Editing a nanobody against a Flavobacteriaceae transcriptional repressor

The starting design is a nanobody that lies across a mostly helical surface of its target, the C-terminal region of a Flavobacteriaceae transcriptional repressor. All structures and binding outcomes here are predictions, with no measured affinities behind them.

Target sequence: MVYPLYNDGNVYTILENTFLNSLKSFSLYEKKHGCPTNNLINEIGDHEKVYQRALKNIIEEWKTALIDLLERGKAENSIKKDISSTAVAVYLISSFEGIRGIRKLYDDDIVINDYLNGLSIYLKQLKH

Starting nanobody: EVQLVESGGGLVQAGGSLRLSCVASGITIENQALAWYRQPPGNERDWVATIHKKKTYYADSVKGRFTVSRDNAKNTLYLQMNSLEPEDTATYYCWDYFPDIWGQGTLVTVSS

The predicted pose of the binder on its target:
């Protein structure tokens, strides 16, 4: 689940597991059930401002939760203090939404696995 | 494992009402961003309504006729559909924004 599940744990571990588990669950569901194709960031329901406003509010809550988690990591000396929590939060959200779109071009899970490897490399760069 | 299962679809006359249910398992829906979508026969899927925390959002085509809600104790999302029109005929899907999980759908047919 990407919405903030605060565990009492290392912030780096929480970040990694949250994104990893969400993408693994999503990939498994697609294999099992077949699902109408959907693009969360691209204009699905595209001319409806109410839909875009709903998504914005969801993204803003997610961004705030990530910033708070990253700031806790800095205070606990698990995350580098000289990084912008806002910039990292936006980057993480953007990368996740991006792979959800890109994966629709492929029939297998190779691109999702490559994304997860890249995400792991990125998150390691945040460690104190 | 996260699953969403819709139910409550069926045949209803124009002007009638119907309530759809979406039961979630493997996840607690209380703070989730959840939505209803519908796919009319032979057409693309259209957004219907979203609930996030205490806020609700509706497509213009259903505003005032449909109400989205949830029951946290039953872990269930609802769509109350009133004043149904033949144009509301579609398969209705519930959807969890994250981790991007769809239900299997429930068919609603509105006859004139």
């Amino acid at each position: 689940m990407v919405y903030p599940l605060y565990n009492d744990g290392n912030v780096y571990t929480i970040l990694e597991n949250t994104f990893l588990n969400s993408l693994k669950s999503f990939s498994l569901y697609e294999k099992k059930h077949g699902c109408p194709t959907n693009n969360l960031i691209n204009e699905i329901g595209d001319h409806e401002k109410v839909y875009q406003r709903a998504l914005k509010n969801i993204i803003e809550e997610w961004k705030t939760a990530l910033i708070d988690l990253l700031e806790r990591g800095k205070a606990e000396n698990s995350i580098k203090k000289d990084i912008s929590s806002t910039a990292v939060a936006v980057y993480l959200i953007s990368s996740f939404e991006g792979i959800r779109g890109i994966r629709k071009l492929y029939d297998d899970d190779i691109v999702i696995n490559d994304y997860l490897n890249g995400l792991s490399i990125y998150l390691k760069q945040l460690k104190h | 494992e996260v699953q969403l299962v819709e139910s409550g679809g069926g045949l209803v006359q124009a002007g009638g009402s119907l309530r759809l249910s979406c039961v979630a398992s493997g996840i607690t829906i209380e703070n989730q961003a959840l939505a209803w979508y519908r796919q009319p026969p032979g057409n693309e899927r259209d957004w219907v309504a979203t609930i996030h925390k205490k806020k609700t959002y509706y497509a213009d085509s259903v505003k005032g006729r449909f109400t989205v809600s949830r029951d946290n104790a039953k872990n269930t999302l609802y769509l109350q559909m009133n004043s149904l029109e033949p144009e509301d005929t579609a398969t209705y899907y519930c959807w969890d924004y994250f981790p991007d999980i769809w239900g299997q759908g429930t068919l609603v047919t509105v006859s004139s």

Numbering runs sequentially along each chain, not by an antibody scheme. The nanobody's CDR2 follows the target helix bearing Val50, Ala54, Asn57 and Glu61, while framework residues Tyr37 and Trp47 meet target Tyr51. From CDR3, Tyr97 and Phe98 reach a hydrophobic patch around target Trp62, and Asp100 forms salt bridges with target Arg100 and Arg103.

Every edit is to the nanobody. Each variant is built on and compared with the best design so far, called the reference.

1. Changing alanine 33 to tryptophan in CDR1 reduces predicted binding. The alanine's methyl group rests against target Ile58, whereas the tryptophan variant has no reliable docked position. A large indole probably cannot fit where the two surfaces are already so close.

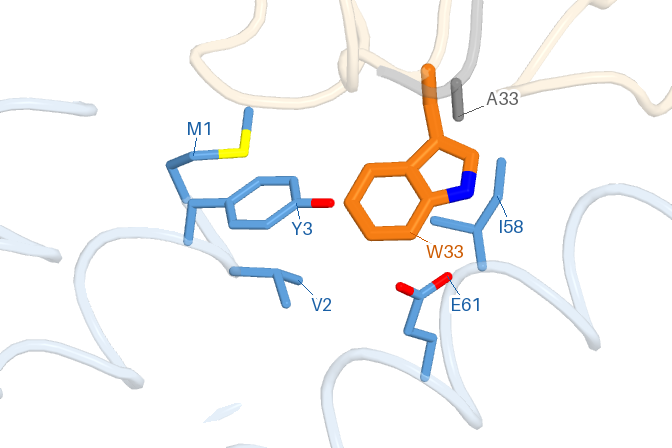
Alanine 33 to tryptophan near target Ile58 and Glu61, with the old side chain in gray, the new one in orange and target residues in blue. Here and below, any dashes link polar atoms that lie close in one sampled model; the text follows the consensus of the predictions, so the two can differ.

2. With phenylalanine 98 to leucine in CDR3, the variant underperforms in silico. The phenylalanine sits among target Met1, Ser22, Trp62 and Phe96, and with leucine the binding mode becomes uncertain. Leucine is hydrophobic too, so the likely loss is the ring's size and flat face.

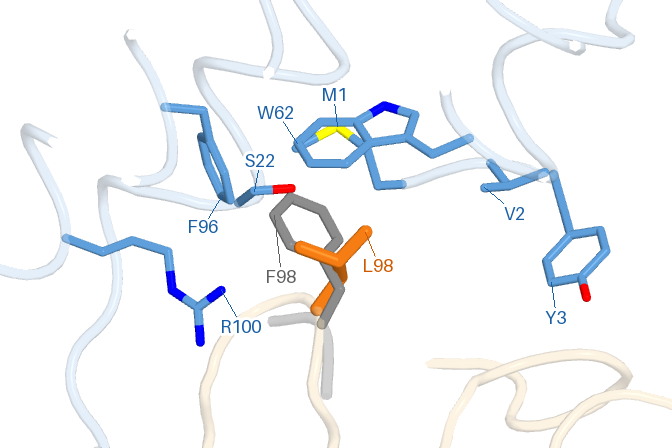
Phenylalanine 98 to leucine, with target Met1, Ser22, Trp62 and Phe96.

3. Phenylalanine 98 to tyrosine leaves predicted binding essentially unchanged. The ring keeps target Met1 and Trp62, trades Ser22 and Phe96 for Ile58, and hydrogen-bonds to the Ile58 backbone. Elsewhere, nanobody Asp100 loses its salt bridge to target Arg103. The site seems to accept either ring, and the reference keeps phenylalanine.

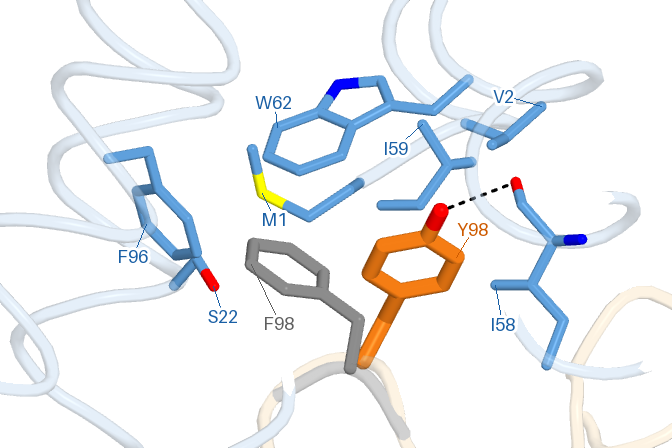
Phenylalanine 98 to tyrosine, with target Met1, Ile58, Trp62 and Phe96.

4. Together, alanine 33 to arginine, alanine 59 to glutamate and tyrosine 97 to phenylalanine greatly reduce predicted binding. No dependable complex emerges. Arginine puts bulk and charge beside target Ile58, glutamate may be repelled by target Glu48, and phenylalanine lacks the hydroxyl for Tyr97's hydrogen bond to target Glu97. Any of these could contribute.

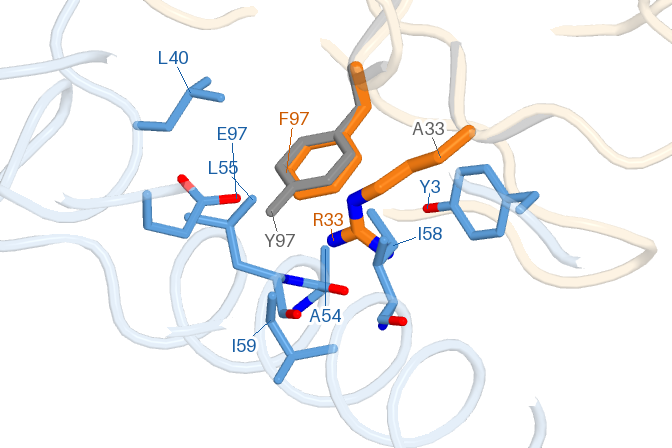
Tyrosine 97 to phenylalanine and alanine 33 to arginine, overlaid on the reference pose with target Leu40, Ile58 and Glu97.

5. The variant with threonine 28 to aspartate, glutamine 32 to arginine and histidine 52 to tyrosine underperforms badly in silico. Its placement is unresolved. Of the original residues, His52 is the most engaged, touching target Ile58 and hydrogen-bonding to Glu61; Gln32 only grazes target Met1 and Tyr3, and Thr28 has no stable partner. Crowding at position 52 is plausible but not isolated.

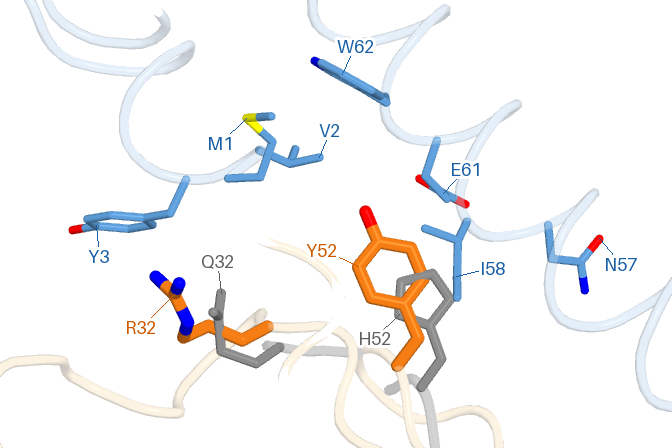
Histidine 52 to tyrosine and glutamine 32 to arginine, with target Met1, Tyr3, Ile58 and Glu61.

6. Next come glutamine 32 to serine, lysine 53 to tyrosine and tyrosine 97 to alanine, and predicted binding is sharply reduced. The variant finds no convincing fit. It gives up the charge that pairs Lys53 with target Glu61, along with the Tyr97 ring that covers target Leu40, Ile58, Ile59 and Trp62. Exposing that patch looks costly, though the edits cannot be separated.

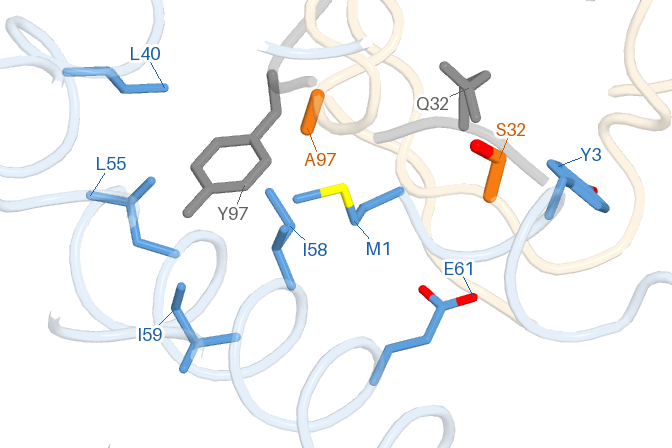
Tyrosine 97 to alanine and glutamine 32 to serine, with target Tyr3, Leu40, Ile58 and Ile59.

7. Tyrosine 57 to arginine in CDR2 underperforms by a wide margin in silico. The tyrosine lies over target Val50 and Ala54 and hydrogen-bonds to Asn57, and without it the docking is unreliable. A flexible, charged chain is probably a poor cover for those small nonpolar residues, especially near target Arg53.

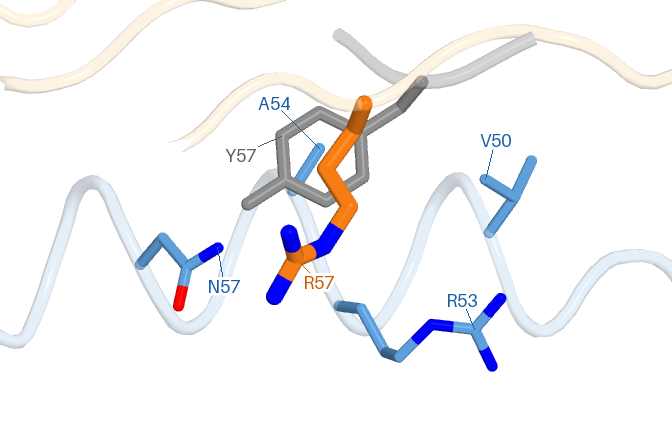
Tyrosine 57 to arginine, with target Val50, Arg53, Ala54 and Asn57.

8. For isoleucine 27 to methionine in CDR1, predicted binding is about the same. Neither side chain holds a lasting contact with the target. Nanobody Asp100 loses its salt bridge to target Arg103, as in variant 3, which suggests that this pairing is dispensable. The edit is not kept.

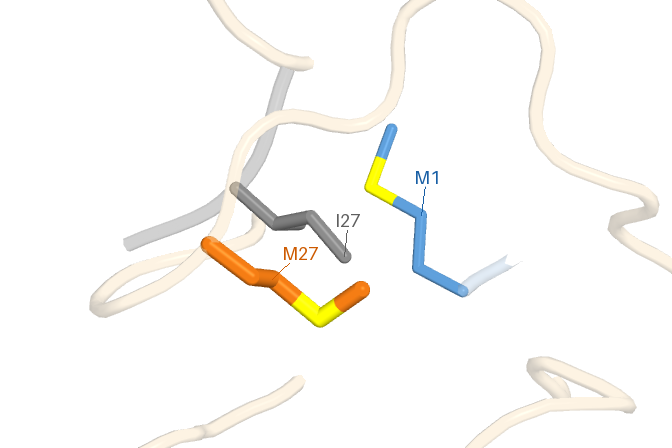
Isoleucine 27 to methionine, with target Met1.

9. Combining isoleucine 27 to valine, tyrosine 57 to arginine and phenylalanine 98 to tyrosine leaves predicted binding much reduced. The complex is poorly defined. Position 27 has no steady target contact to lose and Tyr98 is tolerated alone, so suspicion falls on Arg57, which causes a large drop by itself.

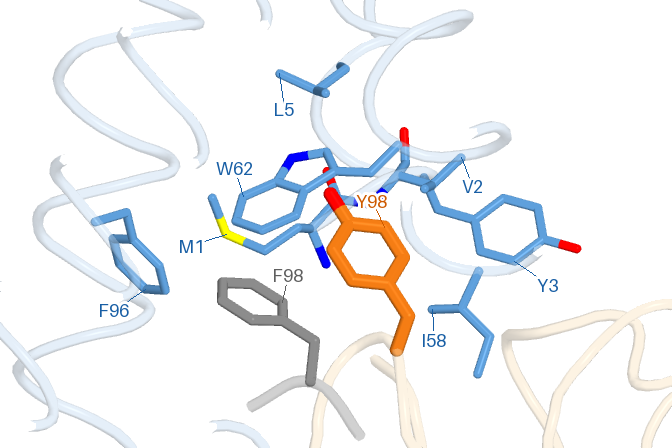
Phenylalanine 98 to tyrosine in the three-edit variant, with target Met1, Ile58, Trp62 and Phe96.

10. Threonine 50 to tyrosine in CDR2 underperforms in silico. The compact threonine touches target Ala54, while the tyrosine variant cannot be placed with confidence. The gap against this helix may be too shallow for a long, rigid ring.

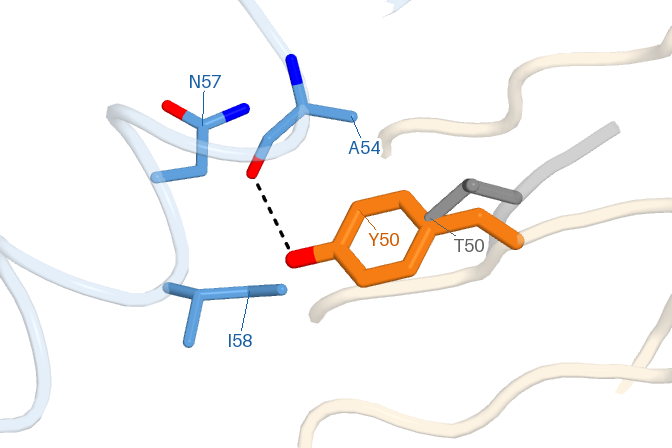
Threonine 50 to tyrosine, with target Ala54, Asn57 and Ile58.

11. Swapping isoleucine 27 to leucine makes no real difference to predicted binding. Like isoleucine and methionine, leucine does not engage the target consistently, so the position appears to lie outside the interface. Isoleucine stays.

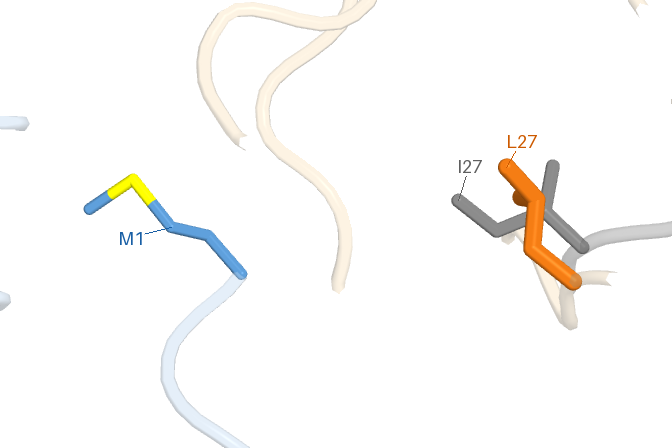
Isoleucine 27 to leucine, with target Met1.

12. With lysine 55 to isoleucine, tyrosine 57 to arginine and aspartate 100 to serine, the variant heavily underperforms in silico. It has no trustworthy binding mode. Lys55 only brushes target Asn57, while serine cannot form Asp100's salt bridges to the target arginines. Since Arg57 alone could explain the result, little can be concluded about the other two edits.

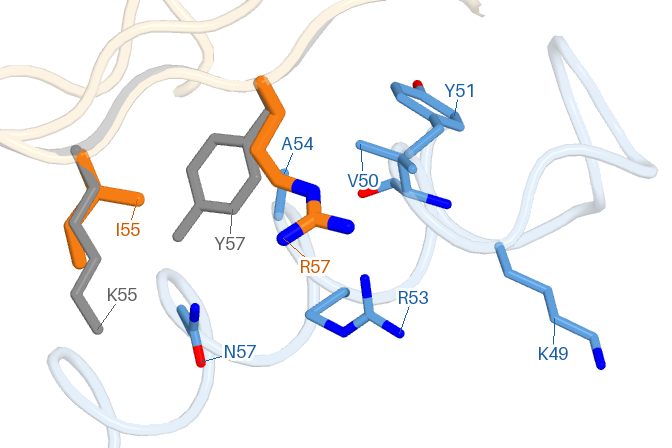
Tyrosine 57 to arginine and lysine 55 to isoleucine, overlaid on the reference pose with target Val50, Arg53, Ala54 and Asn57.

13. After tyrosine 57 to aspartate, predicted binding is greatly reduced. The docking is again uncertain, and aspartate is too short and polar to cover target Val50 and Ala54. Because both charges fare badly here, losing the tyrosine is a better explanation than repulsion from target Arg53.

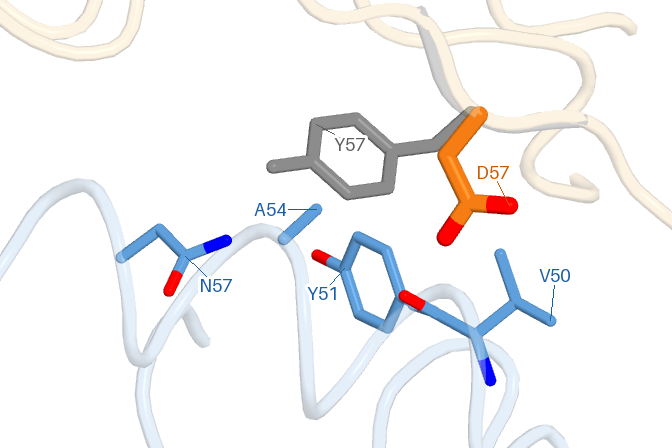
Tyrosine 57 to aspartate, overlaid on the reference pose with target Val50, Ala54 and Asn57.

14. Isoleucine 101 to tryptophan in CDR3 outperforms the reference in silico. The isoleucine only skims target Ser25, but the indole reaches the ring of target Tyr29. Nanobody Phe98 also exchanges target Phe96 for Ile58. Here added bulk seems to find both room and an aromatic partner, and this variant becomes the reference.

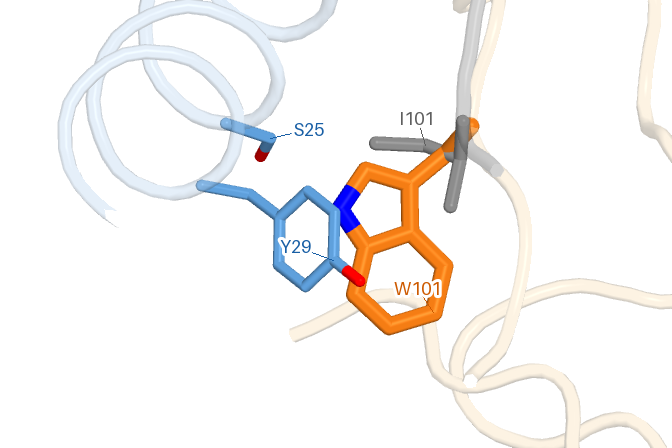
Isoleucine 101 to tryptophan, with target Ser25 and Tyr29.

15. With tyrosine 58 to histidine in CDR2, predicted binding is effectively unchanged. The tyrosine has only a glancing contact with target Val50, and histidine is similarly marginal against Val50 and Glu48. Unlike its neighbor at position 57, this residue appears to contribute little, and the edit is dropped.

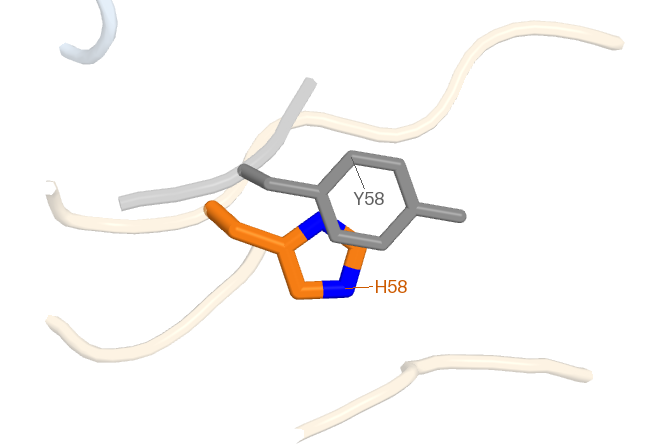
Tyrosine 58 to histidine, with no target residue close enough to be drawn.

16. Threonine 28 to isoleucine, threonine 50 to isoleucine and histidine 52 to threonine together improve predicted binding. Ile28 gains a contact with target Tyr3. Ile50 extends beyond target Ala54 to Tyr51 and Ile58, suggesting that a modest branched hydrophobe fits better there than tyrosine. Thr52 gives up target Ile58 but hydrogen-bonds to both Asn57 and Glu61.

    Nearby, nanobody Glu30 meets target Tyr3, Asn31 shifts from target Tyr3 to Tyr6, and Gln32 hydrogen-bonds to the backbone of target Val2. Nanobody Lys53 loses its contact and salt bridge with target Glu61. No single edit can take the credit, and all three carry forward.

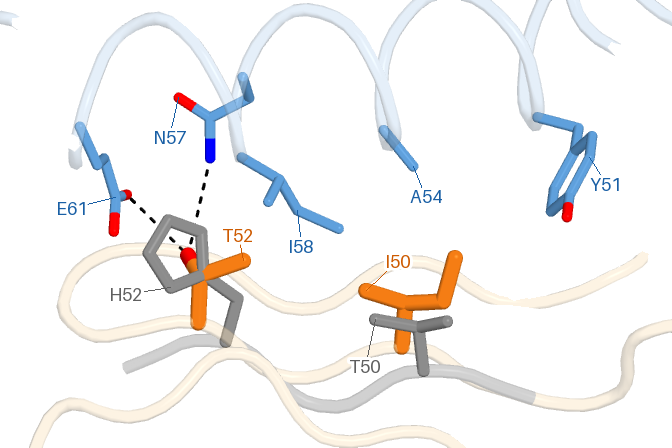
Histidine 52 to threonine and threonine 50 to isoleucine, with target Tyr51, Ala54, Asn57, Ile58 and Glu61.

17. Changing tryptophan 95 to leucine in CDR3 improves predicted binding. The tryptophan touches target Leu40 in the starting design but no longer does so steadily in the reference, and leucine restores that contact. Nanobody Lys53 gains a hydrogen bond to target Tyr6, Phe98 reaches target Ile41 and Pro99 meets target Arg100, while Lys54 stops packing against target Glu61. The smaller side chain may let CDR3 settle more closely, and this is the new reference.

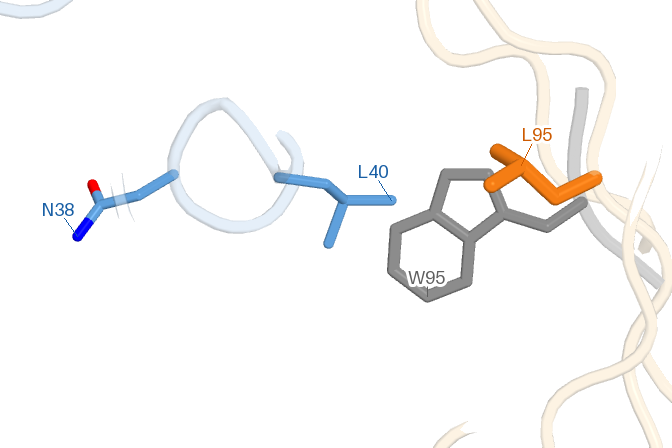
Tryptophan 95 to leucine, with target Asn38 and Leu40.

18. Isoleucine 28 to tyrosine leaves predicted binding about level. Both side chains lean on target Tyr3. Nanobody Lys54 regains packing against target Glu61 and Pro99 adds a backbone hydrogen bond to target Arg100, but Leu95's contact and Asp100's hydrogen bond with target Leu40 are lost. These shifts may cancel out, and isoleucine is retained.

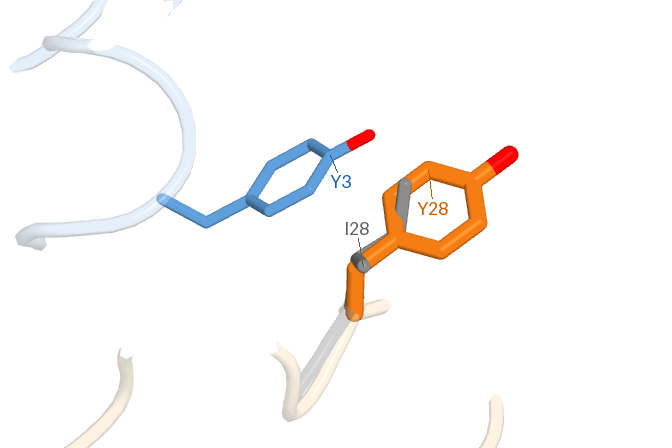
Isoleucine 28 to tyrosine, with target Tyr3.

19. The combination of isoleucine 28 to threonine, lysine 54 to aspartate and tryptophan 101 to isoleucine underperforms in silico. Thr28 still touches target Tyr3. Asp54 keeps the backbone hydrogen bond to target Glu61 but puts a like charge beside it, and Ile101 holds target Tyr29 while losing Ser25 and Phe26. Nanobody Phe98 and Asp100 gain contacts with target Leu40 and Arg100 respectively, but the links from Lys53, Leu95 and Phe98 to target Tyr6, Leu40 and Ile41 disappear. Repulsion and the missing indole, which helps on its own in variant 14, are both plausible causes.

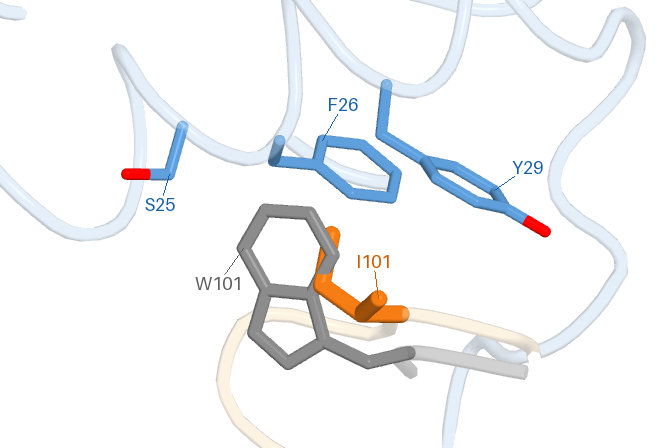
Tryptophan 101 to isoleucine, with target Ser25, Phe26 and Tyr29.

The best design overall is variant 17, which carries Ile28, Ile50, Thr52, Leu95 and Trp101. It far outperforms the starting design in silico, and its interface is predicted with confidence.

Final nanobody: EVQLVESGGGLVQAGGSLRLSCVASGIIIENQALAWYRQPPGNERDWVAIITKKKTYYADSVKGRFTVSRDNAKNTLYLQMNSLEPEDTATYYCLDYFPDWWGQGTLVTVSS

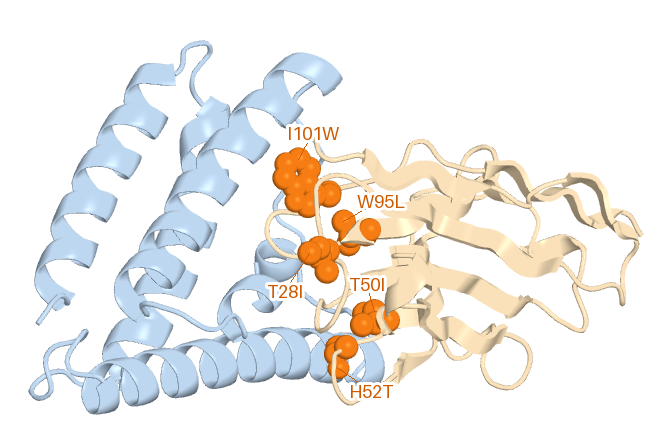
The whole final complex, with the target in pale blue, the nanobody in pale orange and side chains that differ from the start as orange spheres.

For this target, the predictions favor a hydrophobic CDR3 with well-placed rings. Position 98 prefers phenylalanine or tyrosine against target Met1 and Trp62, position 101 favors tryptophan against target Ser25, Phe26 and Tyr29, and position 95 suits leucine beside target Leu40. Nanobody Tyr97 covers target Leu40 and Ile58, and Asp100 pairs with target Arg100, though neither is edited alone.

Along the central target helix, the predictions favor tyrosine at nanobody position 57 and a small residue at 33. Isoleucine at 50 with a compact hydrogen-bonding threonine at 52 does well as part of a set that includes Ile28. CDR1 adds contacts with target Val2, Tyr3 and Tyr6, while nanobody positions 27 and 58 tolerate the swaps tried. The things to avoid are either charge at 57, large rings at 33 or 50, loss of the ring at 98 and, less certainly, an acidic side chain at 54 beside target Glu61.